# Mutating a minibinder against a CinA family protein

The target is a CinA family protein from Chloroflexota.

Target sequence: MAAERRGTRRNRPSAGPVGTGGEMSEREDLDRARELGRLLVARGWMLATAESCTGGLIGHLLTELSGSSDFFTGGIISYSNEVKIHLLGVSEEDIRRHGAVSAQVARQMAQGARRVTGAQVAVSVTGIAGPTGATPDKPLGTTFIGLSSPLGELTEQHQWPLDRTGNKLCSARRALDLVIELLQER

Starting minibinder: MSWLEELLERYGDGARILIDITPDGIVVRIESDDPELDDGEPRVPFPSRRQRRAVRRFFRRMVRR

Predicted complex (target, then binder):
Amino acid sequence: MAAERRGTRRNRPSAGPVGTGGEMSEREDLDRARELGRLLVARGWMLATAESCTGGLIGHLLTELSGSSDFFTGGIISYSNEVKIHLLGVSEEDIRRHGAVSAQVARQMAQGARRVTGAQVAVSVTGIAGPTGATPDKPLGTTFIGLSSPLGELTEQHQWPLDRTGNKLCSARRALDLVIELLQER
Amino acid sequence: MSWLEELLERYGDGARILIDITPDGIVVRIESDDPELDDGEPRVPFPSRRQRRAVRRFFRRMVRR
Repeated sequence: MAAERRGTRRNRPSAGPVGTGGEMSEREDLDRARELGRLLVARGWMLATAESCTGGLIGHLLTELSGSSDFFTGGIISYSNEVKIHLLGVSEEDIRRHGAVSAQVARQMAQGARRVTGAQVAVSVTGIAGPTGATPDKPLGTTFIGLSSPLGELTEQHQWPLDRTGNKLCSARRALDLVIELLQER
Repeated sequence: MSWLEELLERYGDGARILIDITPDGIVVRIESDDPELDDGEPRVPFPSRRQRRAVRRFFRRMVRR
């Protein structure tokens, strides 16, 4: 680890000539949040999140951008089934039938986030980041991403092949990219 | 994908669309006030990259009006 330990001030970490994977990823994540914010502001929409396996990482990526309050209302970290049910209105029956890691639950998490925050669009993630939690029909890395809007819902199922941290990052980044893709003109 | 265009014209701008994209298929369901129009089809097993793009484009058109 050759991280620059000095020069980090209150203002901002140095971008530095050290092109570690971390700095490239951080720039890409900021660009992602900036583009998403631009699209949301242009449409007059606010975004909310409902996170489970990502643990707040989507909110972190958004709030790293200065001015994110212009387009981000907030998020719910619905890590337990109880929070999914009571705060987001996820059906207890659907959790029993399909599990918390399912298209049905991802959709309802996003719907719930819109309802409780008043945002026009919400994105959700529920999945199995690992190293444990797999079932025979849902291997490690199984993830559902939901999006809810006034005119409908979209869910995506993914299978991420990484470690716990990597799977969480893939999920958070895909959630943001999904909203970008659905709001872009081209 | 002509079936997506037919769905859009059939249900108009007032319907809500639910789309599930999985490795095993794409399911499209339509929510409408008119029960005669609520059939939730079609399904596309093992969708190609082109089919996935077409479904995302369709959803974007619905969201953007």

All structures here are predicted, and each mutation's effect comes from comparing computed interfaces, not from measurement.

## 1. D20->M

Computed binding drops sharply with D20->M, and no reliable pose emerges. In the template, the starting design, this first-strand aspartate forms a salt bridge with the target's R107 and a hydrogen bond with its T155. Methionine is uncharged and bonds poorly to polar groups, which probably explains the loss.

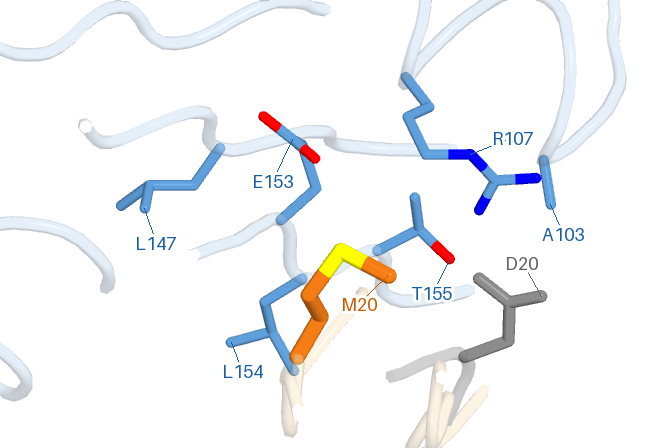
D20->M overlaid on the template's pose near target R107 and T155, with the old side chain gray, the new one orange and target residues blue. Here and below, any dashes link polar atoms that lie close in one sampled model; a bond that most other predictions lack is treated as absent in the text.

## 2. R16->N

The calculation strongly disfavors R16->N, leaving the binder's placement uncertain. Although it sits near the target's positive R114, this first-strand arginine pairs with target E153, lies against L151 and hydrogen bonds to the backbone of S149 and P150. Asparagine likely lacks both the reach and the charge for that job.

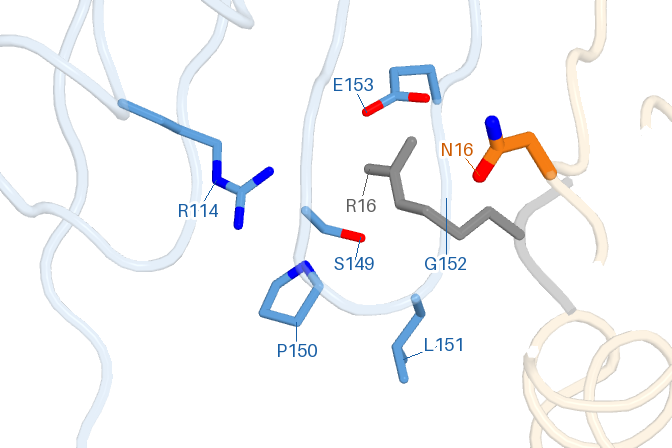
R16->N with target R114, S149, P150, L151 and E153.

## 3. I21->V

With I21->V, computed binding goes down. Valine keeps the backbone hydrogen bonds that join the binder's first strand to target T155 and Q157, but loses isoleucine's contact with target L154. That nonpolar contact seems to matter, and one carbon fewer is enough to break it.

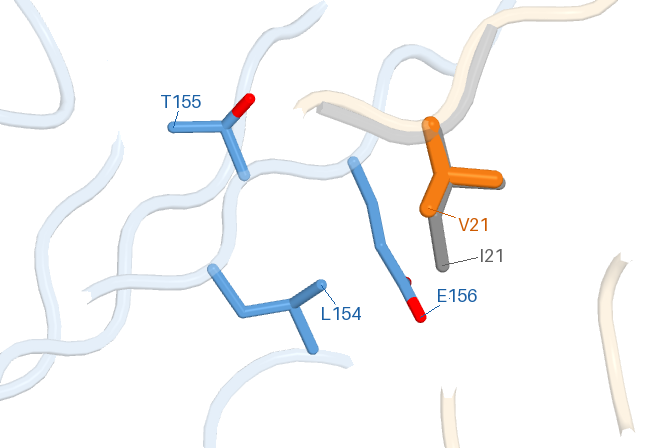
I21->V beside target L154, T155 and E156.

## 4. R53->E

R53->E is favored by the calculation. Neither residue makes a lasting contact with the target from this spot in the binder's second helix, so contacts do not explain the gain. Easing repulsion within that arginine-rich helix is one possibility. This mutant becomes the template.

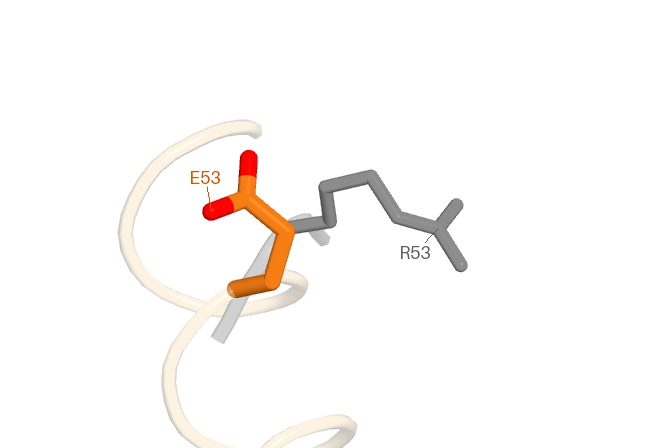
R53->E, with no target residue near enough to draw.

## 5. F59->Y

F59->Y sends computed binding far down, with no dependable pose. From the second helix, the phenylalanine rests on target L147, G152, E153, L154 and L182. Tyrosine adds only a hydroxyl, but this leucine-rich patch may accommodate a polar tip poorly.

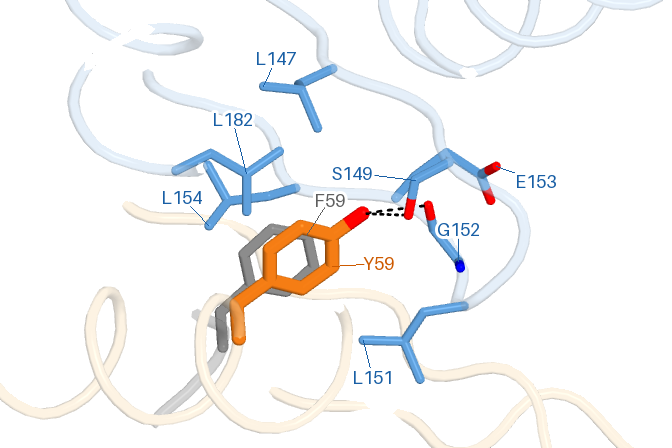
F59->Y among target L147, S149, G152, E153, L154 and L182.

## 6. I17->K

The calculation heavily disfavors I17->K and cannot settle on a pose. The isoleucine engages target L151 and E153 through backbone hydrogen bonds, which lysine could also make, so the contacts offer no direct explanation. A branched, nonpolar side chain may help hold the binder's first strand in shape.

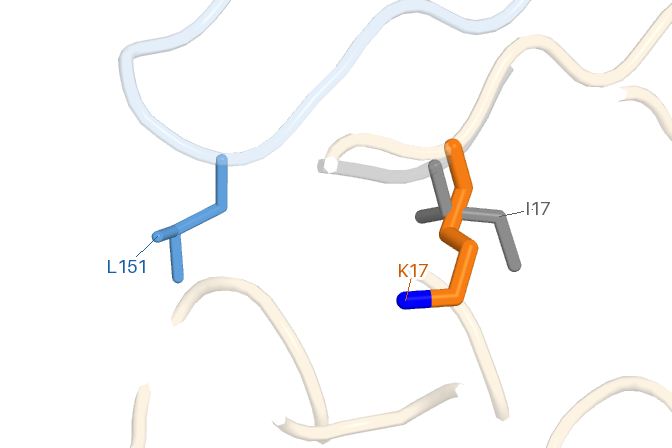
I17->K near target L151.

## 7. F59->Y/R64->A

Computed binding falls steeply for F59->Y/R64->A, and the pose is unreliable. Besides changing the ring, this mutant removes an arginine at the end of the second helix that lies against target E185 and hydrogen bonds to the backbone of Q184. F59->Y alone already loses the pose, so the alanine's share cannot be read here.

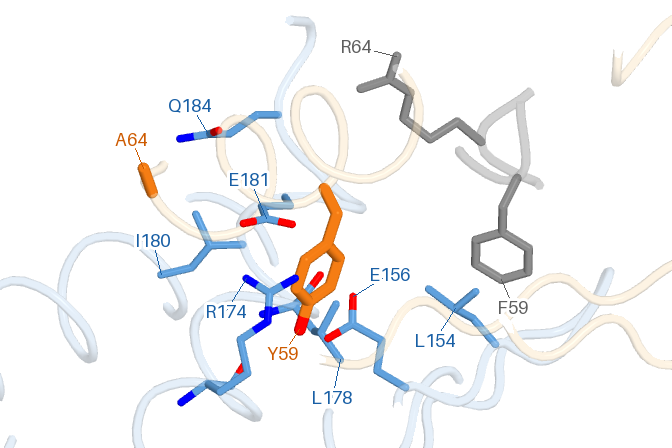
F59->Y/R64->A overlaid on the template's pose, with target L154, E181 and Q184 among the residues shown.

## 8. L18->Q

L18->Q is strongly disfavored by the calculation, with no trustworthy placement of the binder. This first-strand leucine leans on the target's R107. Arginine has a hydrocarbon stem beneath its charged tip, and leucine plausibly suits that stem better than polar glutamine does.

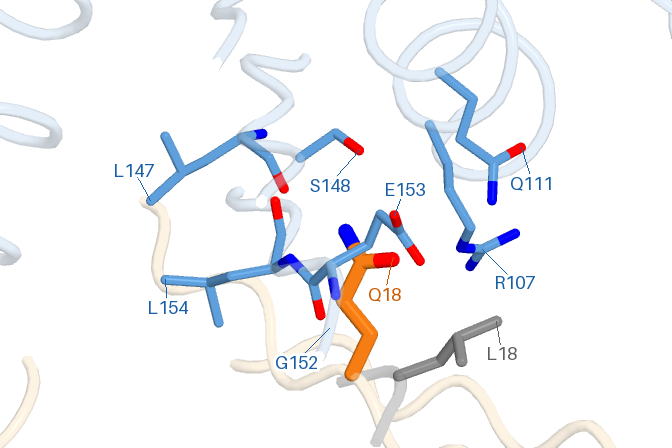
L18->Q overlaid on the template's pose near target R107, Q111 and E153.

## 9. I21->V/F59->R

For I21->V/F59->R, computed binding goes far down and no convincing pose remains. Both original side chains touch target L154. Valine is already known to lose that contact, and arginine brings a charge to the leucine patch. The larger drop than with valine alone suggests that arginine adds a cost, at least in this pairing.

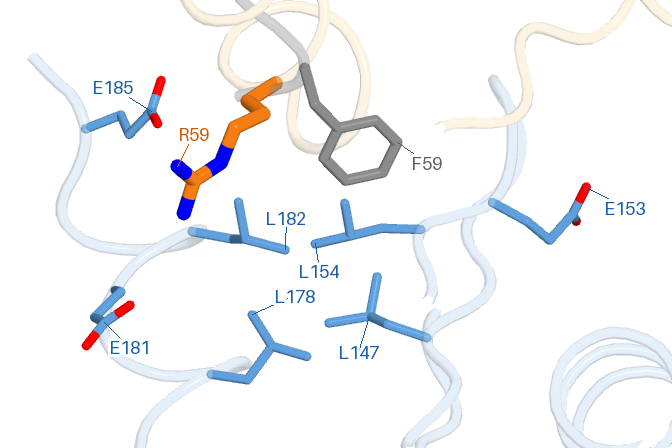
F59->R from the double mutant, with target L147, L154 and L182.

## 10. R64->A

On its own, R64->A also lowers computed binding sharply and leaves the pose in doubt. The template's backbone bond to target R43 needs no particular side chain, but alanine cannot replace arginine's contacts with target Q184 and E185. The long side chain probably helps fasten the second helix to the target's tail.

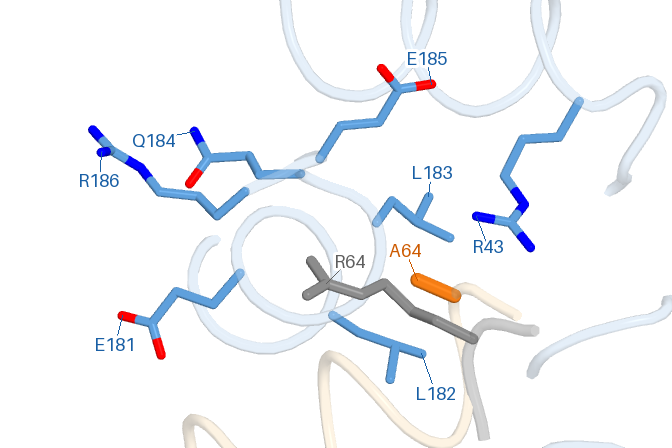
R64->A near target R43, Q184, E185 and R186.

## 11. R60->I

The calculation disfavors R60->I by a wide margin. Both residues touch target L182 from the second helix, so the contacts do not account for the drop. The loss of positive charge near target E181 may contribute, as may isoleucine's weaker preference for helices.

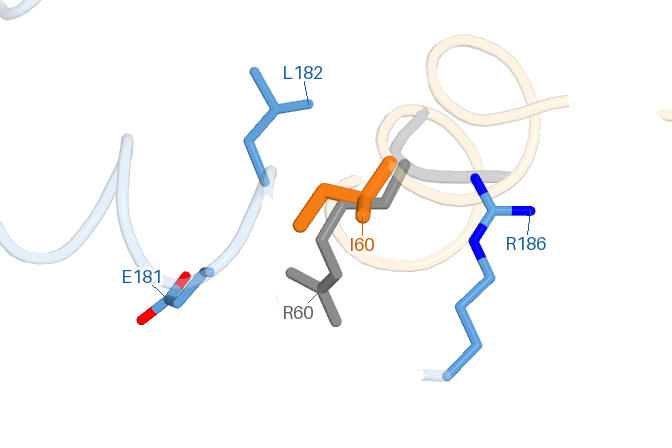
R60->I beside target E181, L182 and R186.

## 12. P23->Y

Computed binding goes up with P23->Y. In the loop after the first strand, proline touches only target Q157. Tyrosine lies along Q157, H158 and Q159, hydrogen bonds to the backbone of Q159, and bonds to Q157 through its own backbone. The broad ring and the backbone NH that proline lacks plausibly extend the interface. The template now carries both R53->E and P23->Y.

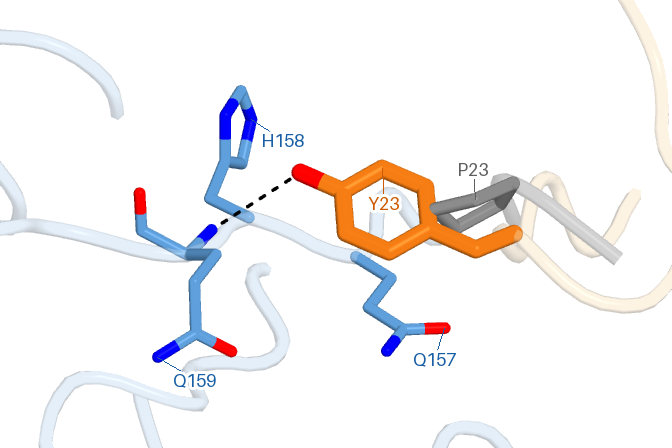
P23->Y alongside target Q157, H158 and Q159.

## 13. I21->Q

I21->Q brings a large fall in computed binding. Glutamine preserves the backbone pairing with target T155 and Q157, even adding a backbone bond to T155, but like valine it loses target L154.

Elsewhere, binder T22 leaves target Q157, and binder R60 loses the packing and salt bridge it has with target E181 in this template. Binder F59 and V63 gain contacts with target L182 and R43, respectively. A polar group in place of a nonpolar one seems to unsettle the wider fit.

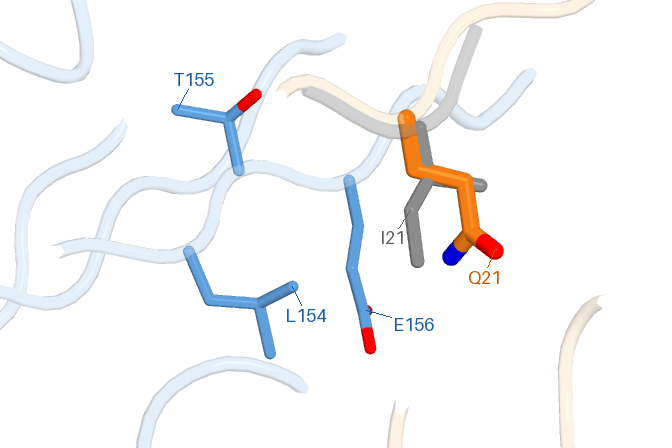
I21->Q next to target L154, T155 and E156.

## 14. D20->N

The calculation strongly disfavors D20->N. Asparagine still touches target A103 and hydrogen bonds to T155, and binder F59 picks up target L182, but the salt bridge to target R107 is gone. Since the side chains are almost the same shape, this result and the methionine mutant both point to the negative charge as the key feature.

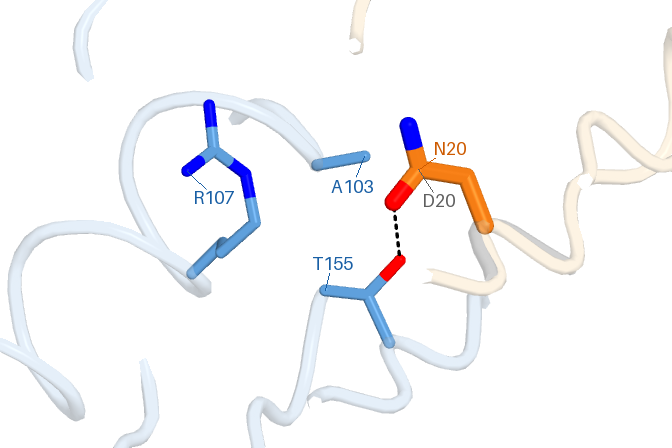
D20->N with target A103, R107 and T155.

## 15. A15->G/G25->E

A15->G/G25->E raises computed binding. Position 15, in the loop before the first strand, only grazes target L151 with either residue. Position 25, in the second strand, has no consistent target contact before or after. The contacts leave the gain unexplained, and neither mutation can be credited alone. Both join the template.

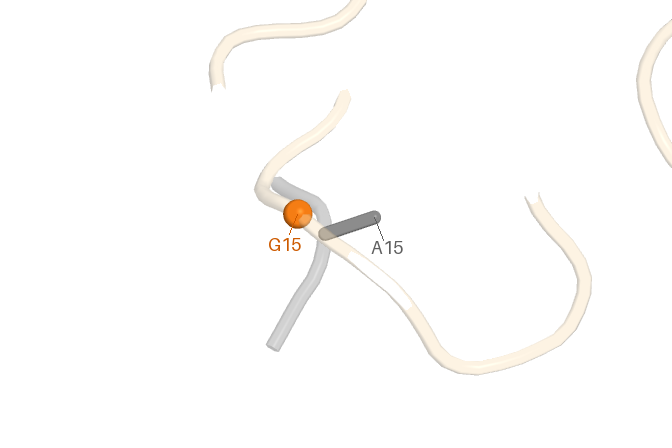
A15->G from the double mutant, with no target residue within drawing range.

## 16. D24->E

Computed binding is essentially unchanged by D24->E. Neither acid holds a contact with the target from this binder loop, so a slightly longer side chain with the same charge presumably has little to alter. The template keeps D24.

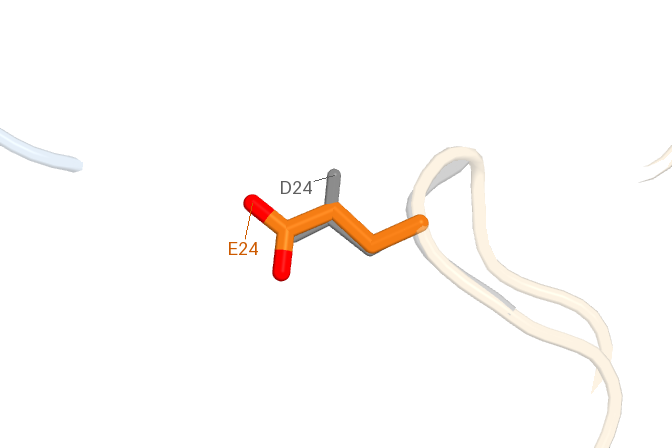
D24->E, with no target residue close enough to show.

## 17. F59->Y

On the current template, F59->Y lowers computed binding, though less severely than before. This time there is a pose to inspect. Tyrosine keeps phenylalanine's contacts with target L147, G152, E153 and L154, adds L182, and hydrogen bonds to S149 and the backbone of G152.

Binder V63 also gains target L182, while binder R64 loses its bond to that residue's backbone. The new bonds may not repay the cost of burying a hydroxyl and adjusting the helix.

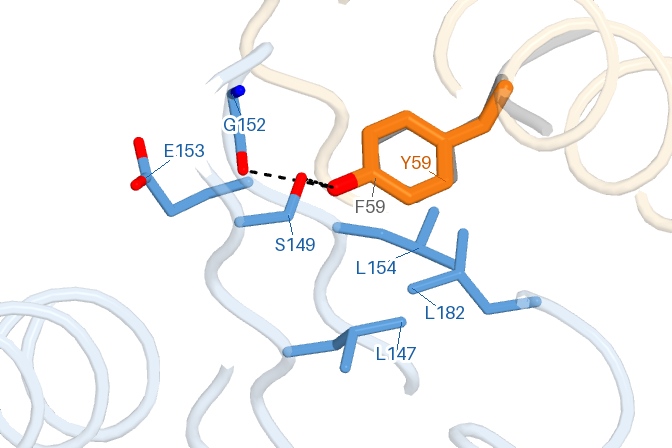
F59->Y with target L147, S149, G152, L154 and L182.

## 18. Y23->P/F59->Y

The calculation is firmly against Y23->P/F59->Y, with a large drop in computed binding. Proline gives up target H158, Q159 and the backbone bond to Q157. Y59 again reaches target L182 and bonds to S149 and G152, but now misses L147. Binder D20 loses target A103, while binder V63 gains R43 and L182 on the target. The steeper fall than with F59->Y alone supports the value of Y23.

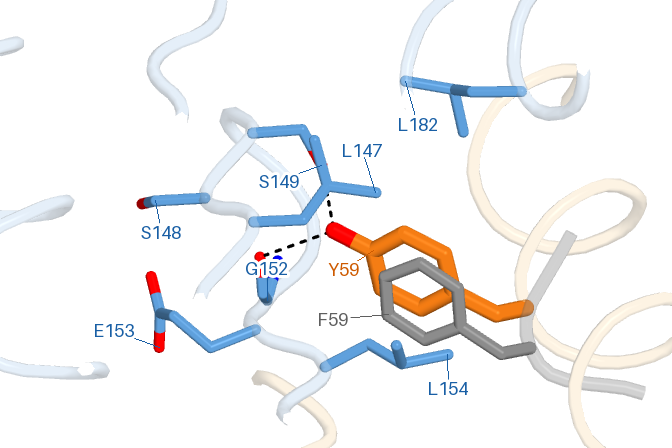
F59->Y from the double mutant, among target L147, S149, G152, L154 and L182.

## The final design and what the target wants

The best design is mutant 15, carrying A15->G/P23->Y/G25->E/R53->E. Its computed binding is far above that of the starting design, and its interface is predicted with confidence.

Final sequence: MSWLEELLERYGDGGRILIDITYDEIVVRIESDDPELDDGEPRVPFPSRRQREAVRRFFRRMVRR

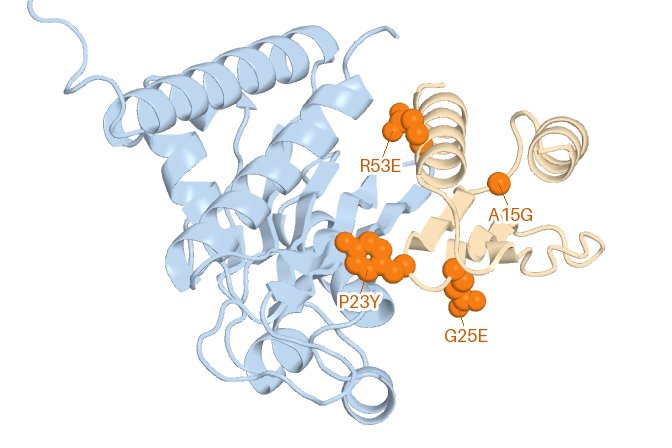
The final complex, with the target pale blue, the binder pale orange and the side chains that differ from the start as orange spheres.

The predictions favor a binder strand that pairs, through the backbones of I17, I19 and I21, with the target's L151 to Q157 stretch. Along it, they favor a long positive side chain at 16 for target E153, a negative one at 20 for target R107, and nonpolar residues at 17, 18 and 21, with isoleucine at 21 reaching target L154. Just beyond, tyrosine at 23 covers target Q157 to Q159.

On the binder's second helix, the calculation prefers phenylalanine at 59 against target L147 and L154, and arginines at 60 and 64 for target E181 and the backbone of the target's tail. Glutamate at 53 and the G15/E25 pair are also favored, for reasons the contacts do not reveal.

The predictions argue against neutralizing D20, replacing the arginines at 16, 60 and 64 with shorter neutral residues, shrinking I21, returning to proline at 23, or putting polar groups at 17, 18, 21 and 59, even where they make new hydrogen bonds.